The target was dynein light chain from Chelicerata: MLHFMFSAFRHKQHSTADHRRYSLTATSTLTEEDVIRNELKIQAAEMPHHMQKFAIKSASQACHIFTTEKHIAESIKQDFDSAFKPTWHCIVGRNWGSCVTHSKHCYIRLLFKDLTILLYKSSSYRIH

The starting binder was a nanobody, numbered sequentially along its chain, as was the target: EVQLVESGGGLVQAGGSLRLSCVASGITVRTSGMAWYRQPPGNERDWVATIYRDWIDYADSVKGRFTVSRDNAKNTLYLQMNSLEPEDTATYYCWDYQSEIWGQGTLVTVSS

Predicted structure:
């Protein structure tokens, strides 16, 4: 559903002057990410802002492309492993709690409708 | 082994332009997540921009003035810096997310 709207909306913006204004979120146009953010909420984050923006983009695309929580989680994890360095973990579902130990600045929890998306990079532990 | 070599820094007057280069070996710039950072004198390194495939993002302080690009044939990442301000004075570093390797840095000094 939203994929069609975002594709058409984005194409339209790129073919004309800035859609609304130079983005207050640090882009030169109102991007697909800005529009998608209205459906995604950040519940918690310990992550650089530019990586949070990428997480929102990745999660929104995954939620509109895939129908199962597993495929959504796999898609987001693969995007982060490719962009920033393995190893990321992603959990997608409804009505669960979580408690994880994560690497510094490598944690975000998103809400898309009733789906909670947890994305984090695990801490490494060295054994002497 | 990954190596990143920055160049193109120098002294420039406010309002001027510079283009920085980061020549990479051991990674493929076309498909790698990479970034530019800068360290102003006496300060911590600040994020400037990140590129991954067709996704690019900029720090608010440089948006509209700085442009990241690459030349895949030369395996080189660029930072085009326009409308330079004295606050842009810093050592600029290239960063590779996968290897977590920094380049040696290139100094940019913007005089008023």
């Amino acid at each position: 559903m939203l994929h069609f709207m975002f594709s058409a909306f984005r194409h339209k913006q790129h073919s004309t002057a800035d859609h609304r204004r130079y983005s207050l979120t640090a882009t030169s146009t109102l991007t697909e990410e800005d529009v998608i953010r209205n459906e995604l909420k950040i519940q918690a984050a310990e992550m650089p802002h530019h990586m949070q923006k990428f997480a929102i983009k990745s999660a929104s695309q995954a939620c509109h492309i895939f129908t199962t929580e597993k495929h959504i989680a796999e898609s987001i994890k693969q995007d982060f492993d490719s962009a920033f360095k393995p190893t990321w973990h992603c959990i997608v579902g409804r009505n669960w709690g979580s408690c994880v130990t994560h690497s510094k600045h490598c944690y975000i929890r998103l809400l898309f409708k009733d789906l909670t998306i947890l994305l984090y990079k695990s801490s490494s532990y060295r054994i002497h | 082994e990954v190596q990143l070599v920055e160049s193109g820094g120098g002294l420039v007057q406010a309002g001027g332009s510079l283009r920085l280069s980061c020549v990479a070996s051991g990674i493929t710039v076309r498909t790698s997540g990479m970034a530019w950072y800068r360290q102003p004198p006496g300060n911590e390194r600040d994020w400037v921009a990140t590129i991954y495939r067709d996704w690019i993002d900029y720090a608010d302080s440089v948006k509209g003035r700085f442009t990241v690009s690459r030349d895949n044939a030369k395996n080189t990442l660029y930072l085009q810096m326009n409308s330079l301000e004295p606050e842009d004075t810093a050592t600029y570093y290239c960063w590779d997310y996968q290897s977590e390797i920094w380049g040696q840095g290139t100094l940019v000094t913007v005089s008023s």

All structures and outcomes below are predictions from a structural model, plausible but not verified by experiment.

## Round 1

The first mutation put phenylalanine in place of Tyr52, a CDR2 residue that lay against the target's Phe54, Ser82 and Ala83. It was predicted to be helpful and entered the working design. The binder shifted, but the ring kept the same neighbours. The tyrosine hydroxyl had made no hydrogen bond to the target, so removing it probably spared the cost of burying a polar group.

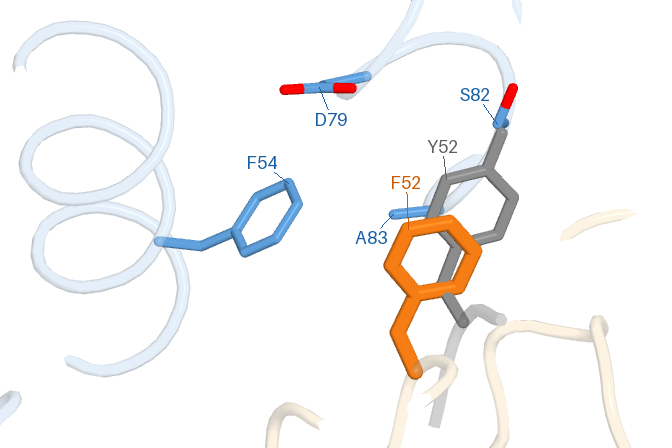
Phenylalanine (orange) in place of Tyr52 (gray), with the target's Phe54, Asp79, Ser82 and Ala83 in blue. The close-ups each come from a single predicted structure, whose polar contacts are dashed; the text counts only contacts that most of the models share.

## Round 2

Leucine was tried in place of Gly33 in CDR1, which only grazed the target's Ser82 and Ala83. The predicted effect was strongly negative, and the model could no longer place the binder reliably. The gap beside the target's helix was probably too narrow for leucine.

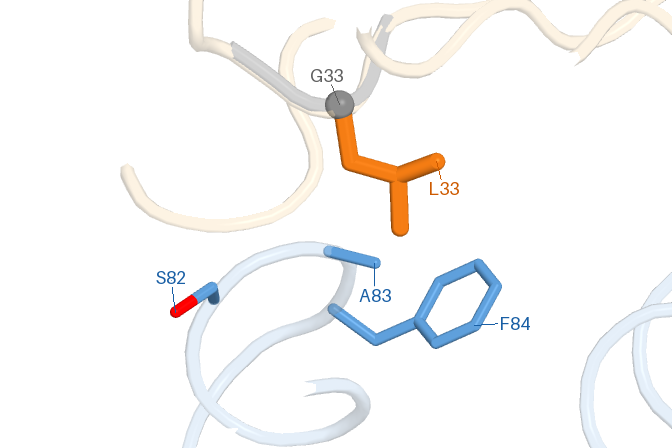
Leucine in place of Gly33, near the target's Ser82, Ala83 and Phe84.

## Round 3

Tryptophan went in place of Phe52, the ring resting on the target's Phe54, Ser82 and Ala83. This variant was inferior by the score. Tryptophan kept those contacts, reached the target's Asp79 and formed hydrogen bonds to Ser82, including its backbone. The added contacts did not explain the decline, though the site may suit a smaller, wholly nonpolar ring.

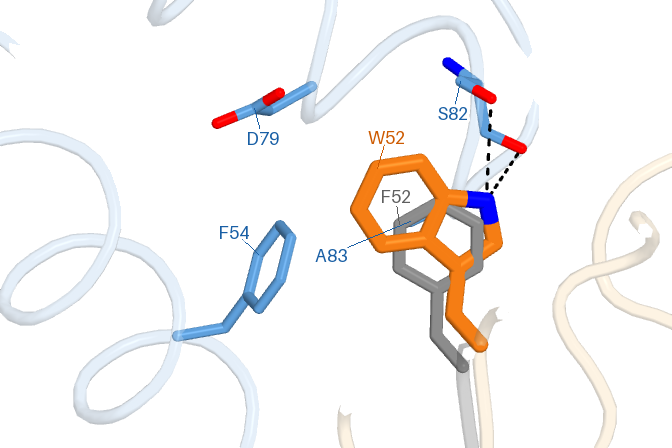
Tryptophan in place of Phe52, with the target's Phe54, Asp79, Ser82 and Ala83.

## Round 4

Two mutations came together: leucine in place of Arg53 in CDR2, which brushed the target's Ser82, and arginine in place of Glu100 in CDR3, which lay against the target's Lys85 and formed a salt bridge with it. The pair was expected to hurt badly, and no dependable complex emerged. Setting a positive charge beside a lysine was a plausible cause, but the loss of Arg53 could also have mattered.

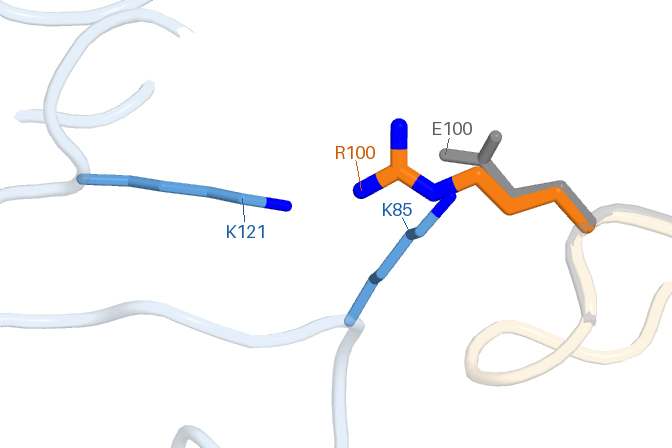
Arginine in place of Glu100, near the target's Lys85 and Lys121.

## Round 5

Asparagine in place of Asp57 altered a CDR2 residue that formed a salt bridge with the target's Lys53. The mutation was predicted to be very harmful, leaving the binder's position uncertain. Asparagine has nearly the shape of aspartate, so the missing negative charge was the likely reason.

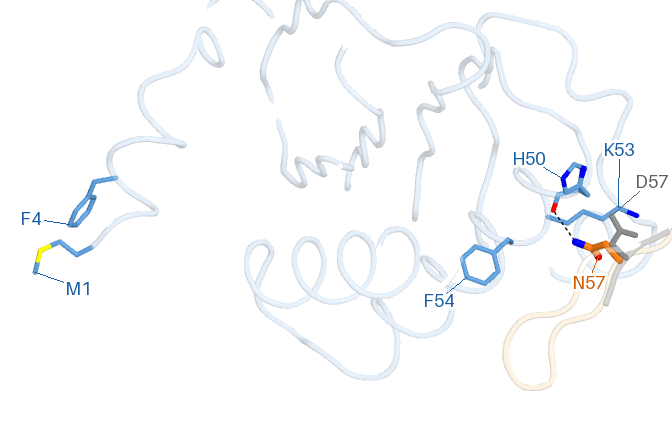
Asparagine in place of Asp57, near the target's His50, Lys53 and Phe54.

## Round 6

Serine was put in place of Gly33, which still made only slight contact with the target's Ser82 and Ala83. The predicted effect was positive, and the working design took it up. Serine nestled against Ala83 and hydrogen-bonded to its backbone, apparently small enough to fit where leucine had not. As the binder moved, its Gln98 gained packing and a backbone hydrogen bond with the target's Lys85, while its Thr50 lost packing, and its Tyr97 a hydrogen bond, with the target's His50.

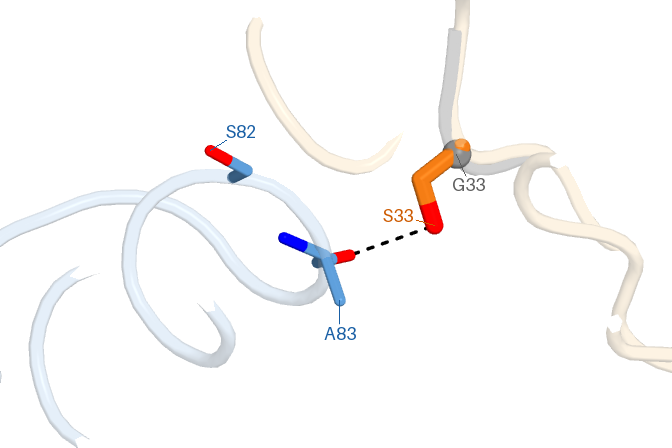
Serine in place of Gly33, with the target's Ser82 and Ala83.

## Round 7

This round combined serine in place of Arg30, a CDR1 residue with no lasting target contact, and phenylalanine in place of Trp55 in CDR2, which lay against the target's His50, Phe54, Lys57 and Phe84. The result was superior by the score, and both mutations joined the working design.

Ser30 also stayed clear of the target, while Phe55 settled against the target's Lys53, Phe54 and Lys57. In the shifted complex, the binder's Thr50 regained the target's His50, its Asp54 formed a salt bridge with Lys57, and its Asp57 packed against Lys53. The smaller ring may have let CDR2 seat better, although neither mutation was tested alone.

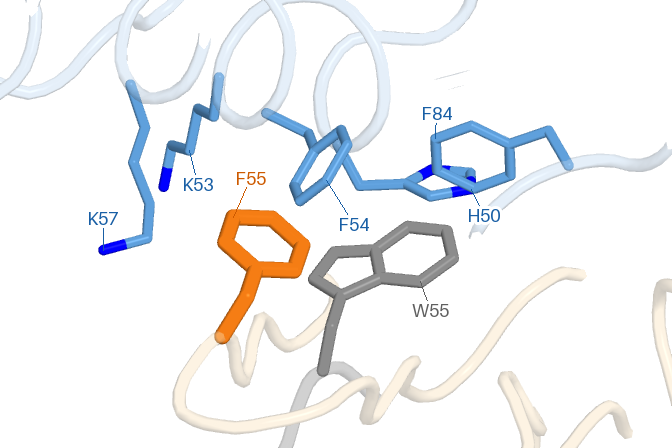
Phenylalanine in place of Trp55, with the target's His50, Lys53, Phe54, Lys57 and Phe84.

## Round 8

Leucine was introduced both in place of Ser33, which bonded to the backbone of the target's Ala83, and in place of Gln98 in CDR3, which bonded to the backbone of the target's Asp81 and Ser82 and also held Lys85. The variant was far inferior by the score and had no convincing docked arrangement. Leucine at position 33 had done the same alone in round 2, so crowding there may have been enough.

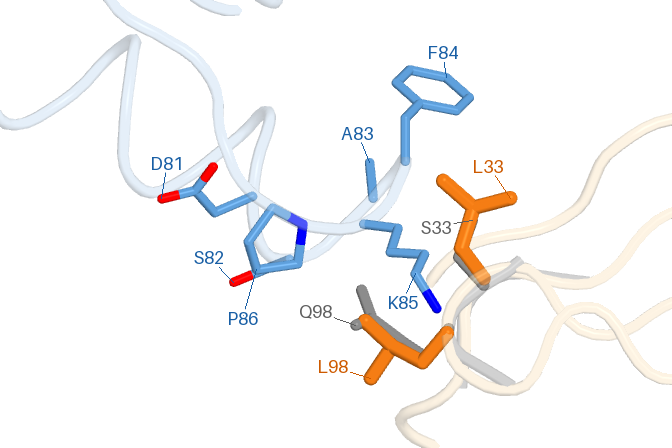
Leucines in place of Gln98 and Ser33, beside the target's Asp81 through Pro86.

## Round 9

Glutamate in place of Arg53 was paired with leucine in place of Tyr97 in CDR3. In the working design, the arginine now formed a salt bridge with the target's Asp79, and the tyrosine again hydrogen-bonded to the target's His50 while resting on Phe84. The predicted effect was severely negative, with no trustworthy placement of the binder. Either repulsion from Asp79 or loss of the tyrosine's contacts could have been responsible.

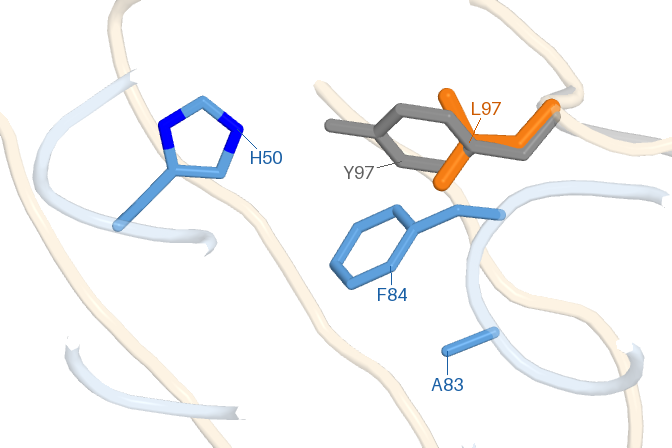
Leucine in place of Tyr97, near the target's His50, Ala83 and Phe84.

## Round 10

Next came leucine in place of Phe55, whose ring lay against the target's Lys53, Phe54 and Lys57. This was expected to hurt greatly, and the model did not settle on a complex. Greasiness alone seemed insufficient here, perhaps because a flat ring better covers the target's phenylalanine and the hydrocarbon stems of its lysines.

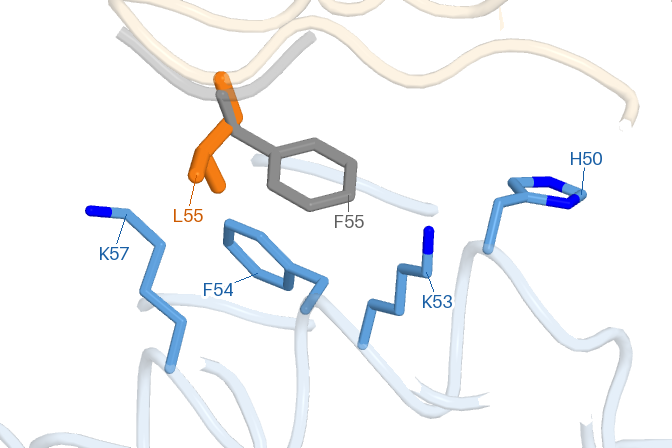
Leucine in place of Phe55, near the target's His50, Lys53, Phe54 and Lys57.

## Round 11

Isoleucine was tested in place of Tyr97, which linked the target's His50 and Phe84. It was predicted to be highly harmful, and the docking became unreliable. A short, branched side chain with no hydroxyl probably could not serve both partners.

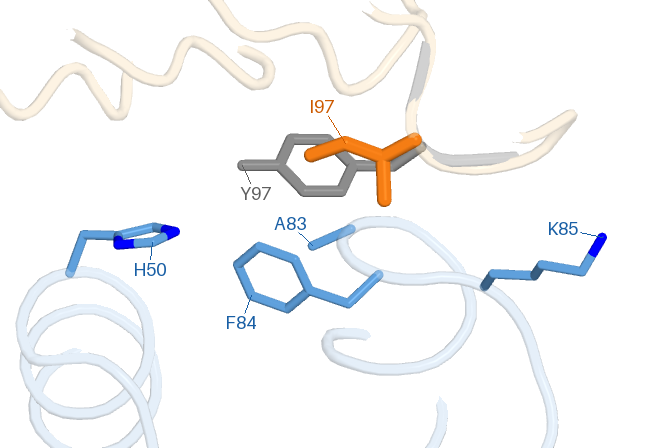
Isoleucine in place of Tyr97, near the target's His50, Ala83, Phe84 and Lys85.

## Round 12

Neighbouring CDR2 residues changed together, with tyrosine in place of Asp54, the salt-bridge partner of the target's Lys57, and asparagine in place of Phe55, which covered the target's Lys53, Phe54 and Lys57. By the score the pair was much inferior, and no credible binding mode was found. A charge pair and an aromatic contact were removed at once, so their shares could not be separated.

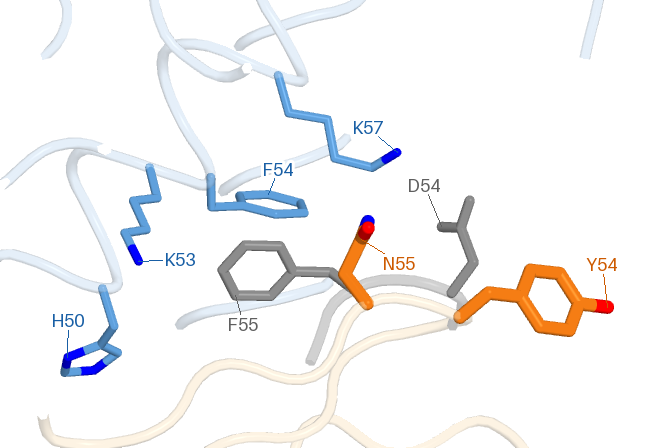
Asparagine in place of Phe55 and tyrosine in place of Asp54, near the target's Lys53, Phe54 and Lys57.

## Round 13

Glycine was restored in place of Ser33, which touched the target's Ala83 and bonded to its backbone. The reversal was expected to hurt. Glycine only skimmed the target's Ser82 and Ala83, and the binder shifted so that its Gln98 traded contacts with the target's Lys85 for a bond to the backbone of Phe84. This supported the idea that serine helped position the binder.

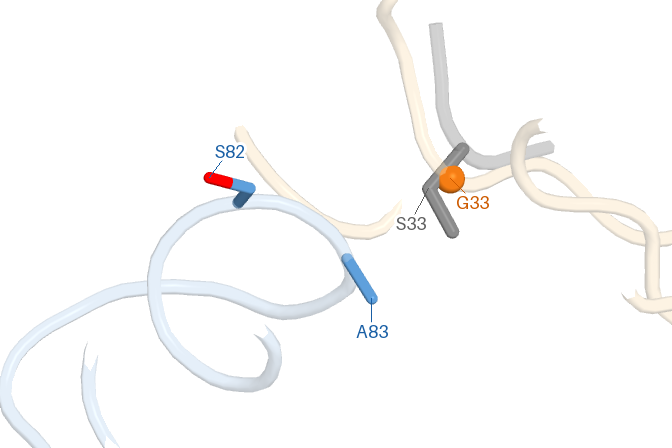
Glycine in place of Ser33, with the target's Ser82 and Ala83.

## Round 14

Serine went in place of Thr50, a CDR2 residue packed against the target's His50, and phenylalanine in place of Arg53, which paired with the target's Asp79. Together they were predicted to be very harmful. Ser50 scarcely reached the histidine, and Phe53 lay on the target's Phe54, Ser82 and Ala83, while the binder's Phe52 moved toward the target's His50 and Phe84. The new ring may have displaced its neighbour, but the lost salt bridge and threonine methyl group were also possible causes.

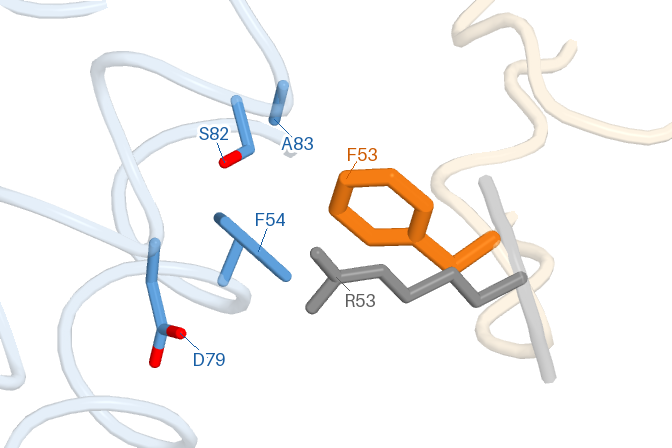
Phenylalanine in place of Arg53, with the target's Phe54, Asp79, Ser82 and Ala83.

## Round 15

Leucine in place of Gln98 was now tried alone, at the residue that bonded to the backbone of the target's Asp81 and Ser82 and held Lys85. It was predicted to be harmless, but offered no clear gain, so the working design kept glutamine. Leucine lost the first two bonds yet retained the packing and backbone hydrogen bond with Lys85. The glutamine amide therefore seemed dispensable, which further implicated Leu33 in round 8.

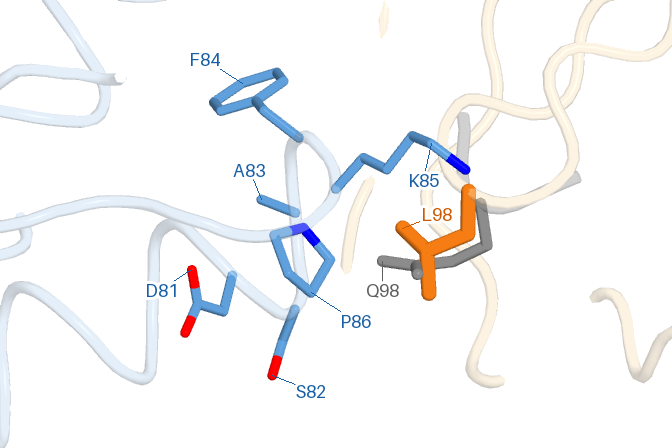
Leucine in place of Gln98, beside the target's Asp81 through Pro86.

## Round 16

Alanine was put in place of Asp54, the partner of the target's Lys57. The predicted effect was negative. Alanine made no persistent contact and the binder shifted, suggesting that the salt bridge contributed, though less than that of the binder's Asp57.

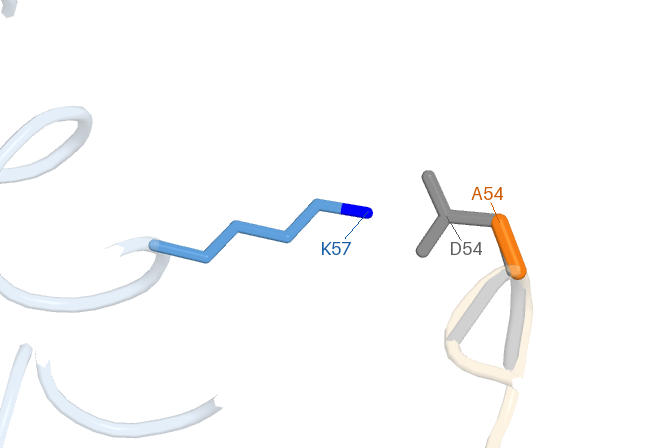
Alanine in place of Asp54, with the target's Lys57.

## Round 17

Aspartate was tried in place of Tyr97, which bonded to the target's His50 and leaned on Phe84. The variant was inferior by the score. Aspartate still touched Phe84, as the binder's Gln98 now did too, but made no bond to His50. Hydrogen bonds from the binder's Ser33 to the target's Ala83, and from Gln98 to Ser82 and Lys85, also disappeared, so the tyrosine probably supported nearby contacts as well.

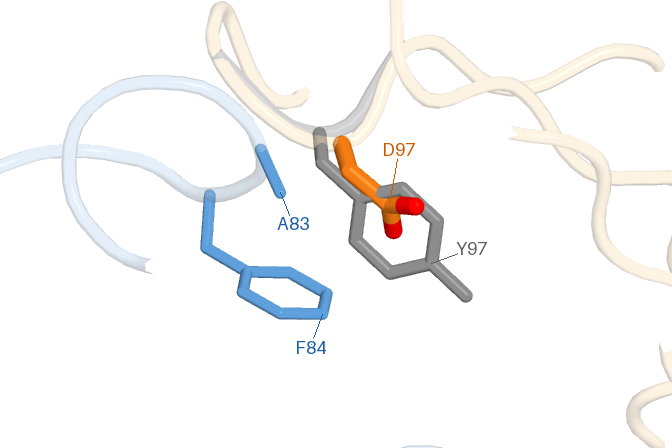
Aspartate in place of Tyr97, with the target's Ala83 and Phe84.

## Round 18

Histidine in place of Tyr97 offered a different ring between the target's His50 and Phe84. It was expected to hurt severely. Contact with Phe84 survived but the bond to His50 did not, probably because histidine is shorter. The contacts did not reveal why it fared worse than aspartate.

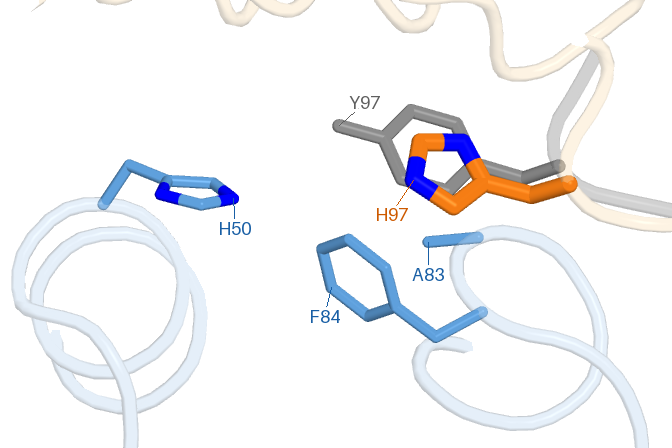
Histidine in place of Tyr97, with the target's His50, Ala83 and Phe84.

## Round 19

Threonine went in place of Asp57, which lay against the target's His50 and Lys53 and formed a salt bridge with the latter. The predicted effect was strongly negative. Threonine touched the target's Lys53 and Lys57, while the binder's Phe55 slid toward the target's Ser58 and Gln61. The binder's Asp54 also lost its salt bridge, and its Thr50 lost the target's His50. As with asparagine, removing the charge seemed to unseat CDR2.

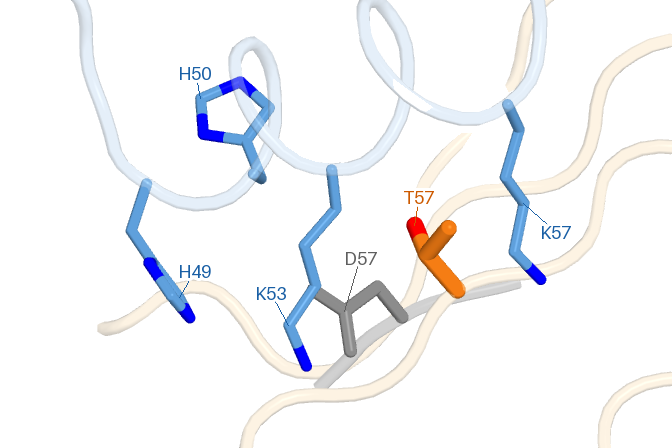
Threonine in place of Asp57, with the target's His49, His50, Lys53 and Lys57.

## What the predictions favored

The best design was the working design from round 7, carrying Ser30, Ser33, Phe52 and Phe55. It was far superior to the start by the score, and its interface was modelled with confidence.

Its sequence was: EVQLVESGGGLVQAGGSLRLSCVASGITVSTSSMAWYRQPPGNERDWVATIFRDFIDYADSVKGRFTVSRDNAKNTLYLQMNSLEPEDTATYYCWDYQSEIWGQGTLVTVSS

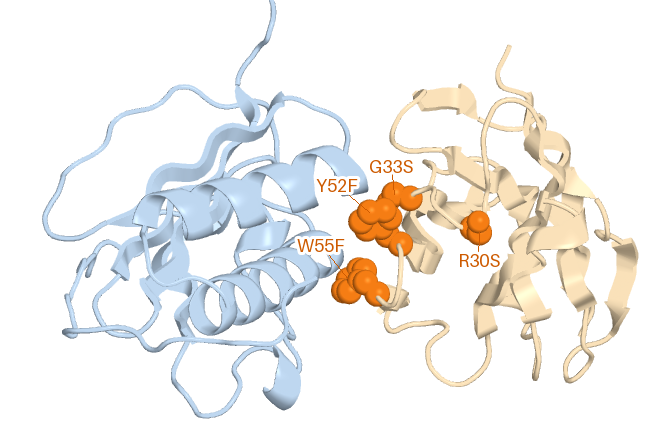
The final complex, with the target in pale blue, the binder in pale orange and the side chains that differ from the start as orange spheres.

The predictions favored aromatic rings on the target's helical surface. Phenylalanine at binder position 52 covered the target's Phe54, Ser82 and Ala83, and another at 55 covered Lys53, Phe54 and Lys57. Tyrosine at binder position 97 joined the target's His50 to Phe84, and no replacement matched it. Position 33 suited a small hydrogen-bonding side chain, serine, against the target's Ala83.

They also favored complementary charges, above all the binder's Asp57 against the target's Lys53, followed by its Asp54 against Lys57. The binder's Arg53 paired with the target's Asp79, but was never changed alone. The binder's Trp47 and Thr50 packed on the target's His50, and its Gln98 and Glu100 on Lys85, with position 98 tolerating leucine.

The changes to avoid, by these predictions, were leucine or glycine at binder position 33, tryptophan at 52, loss of the ring at 55, shorter side chains at 97 and removal of the negative charge at 54 or 57.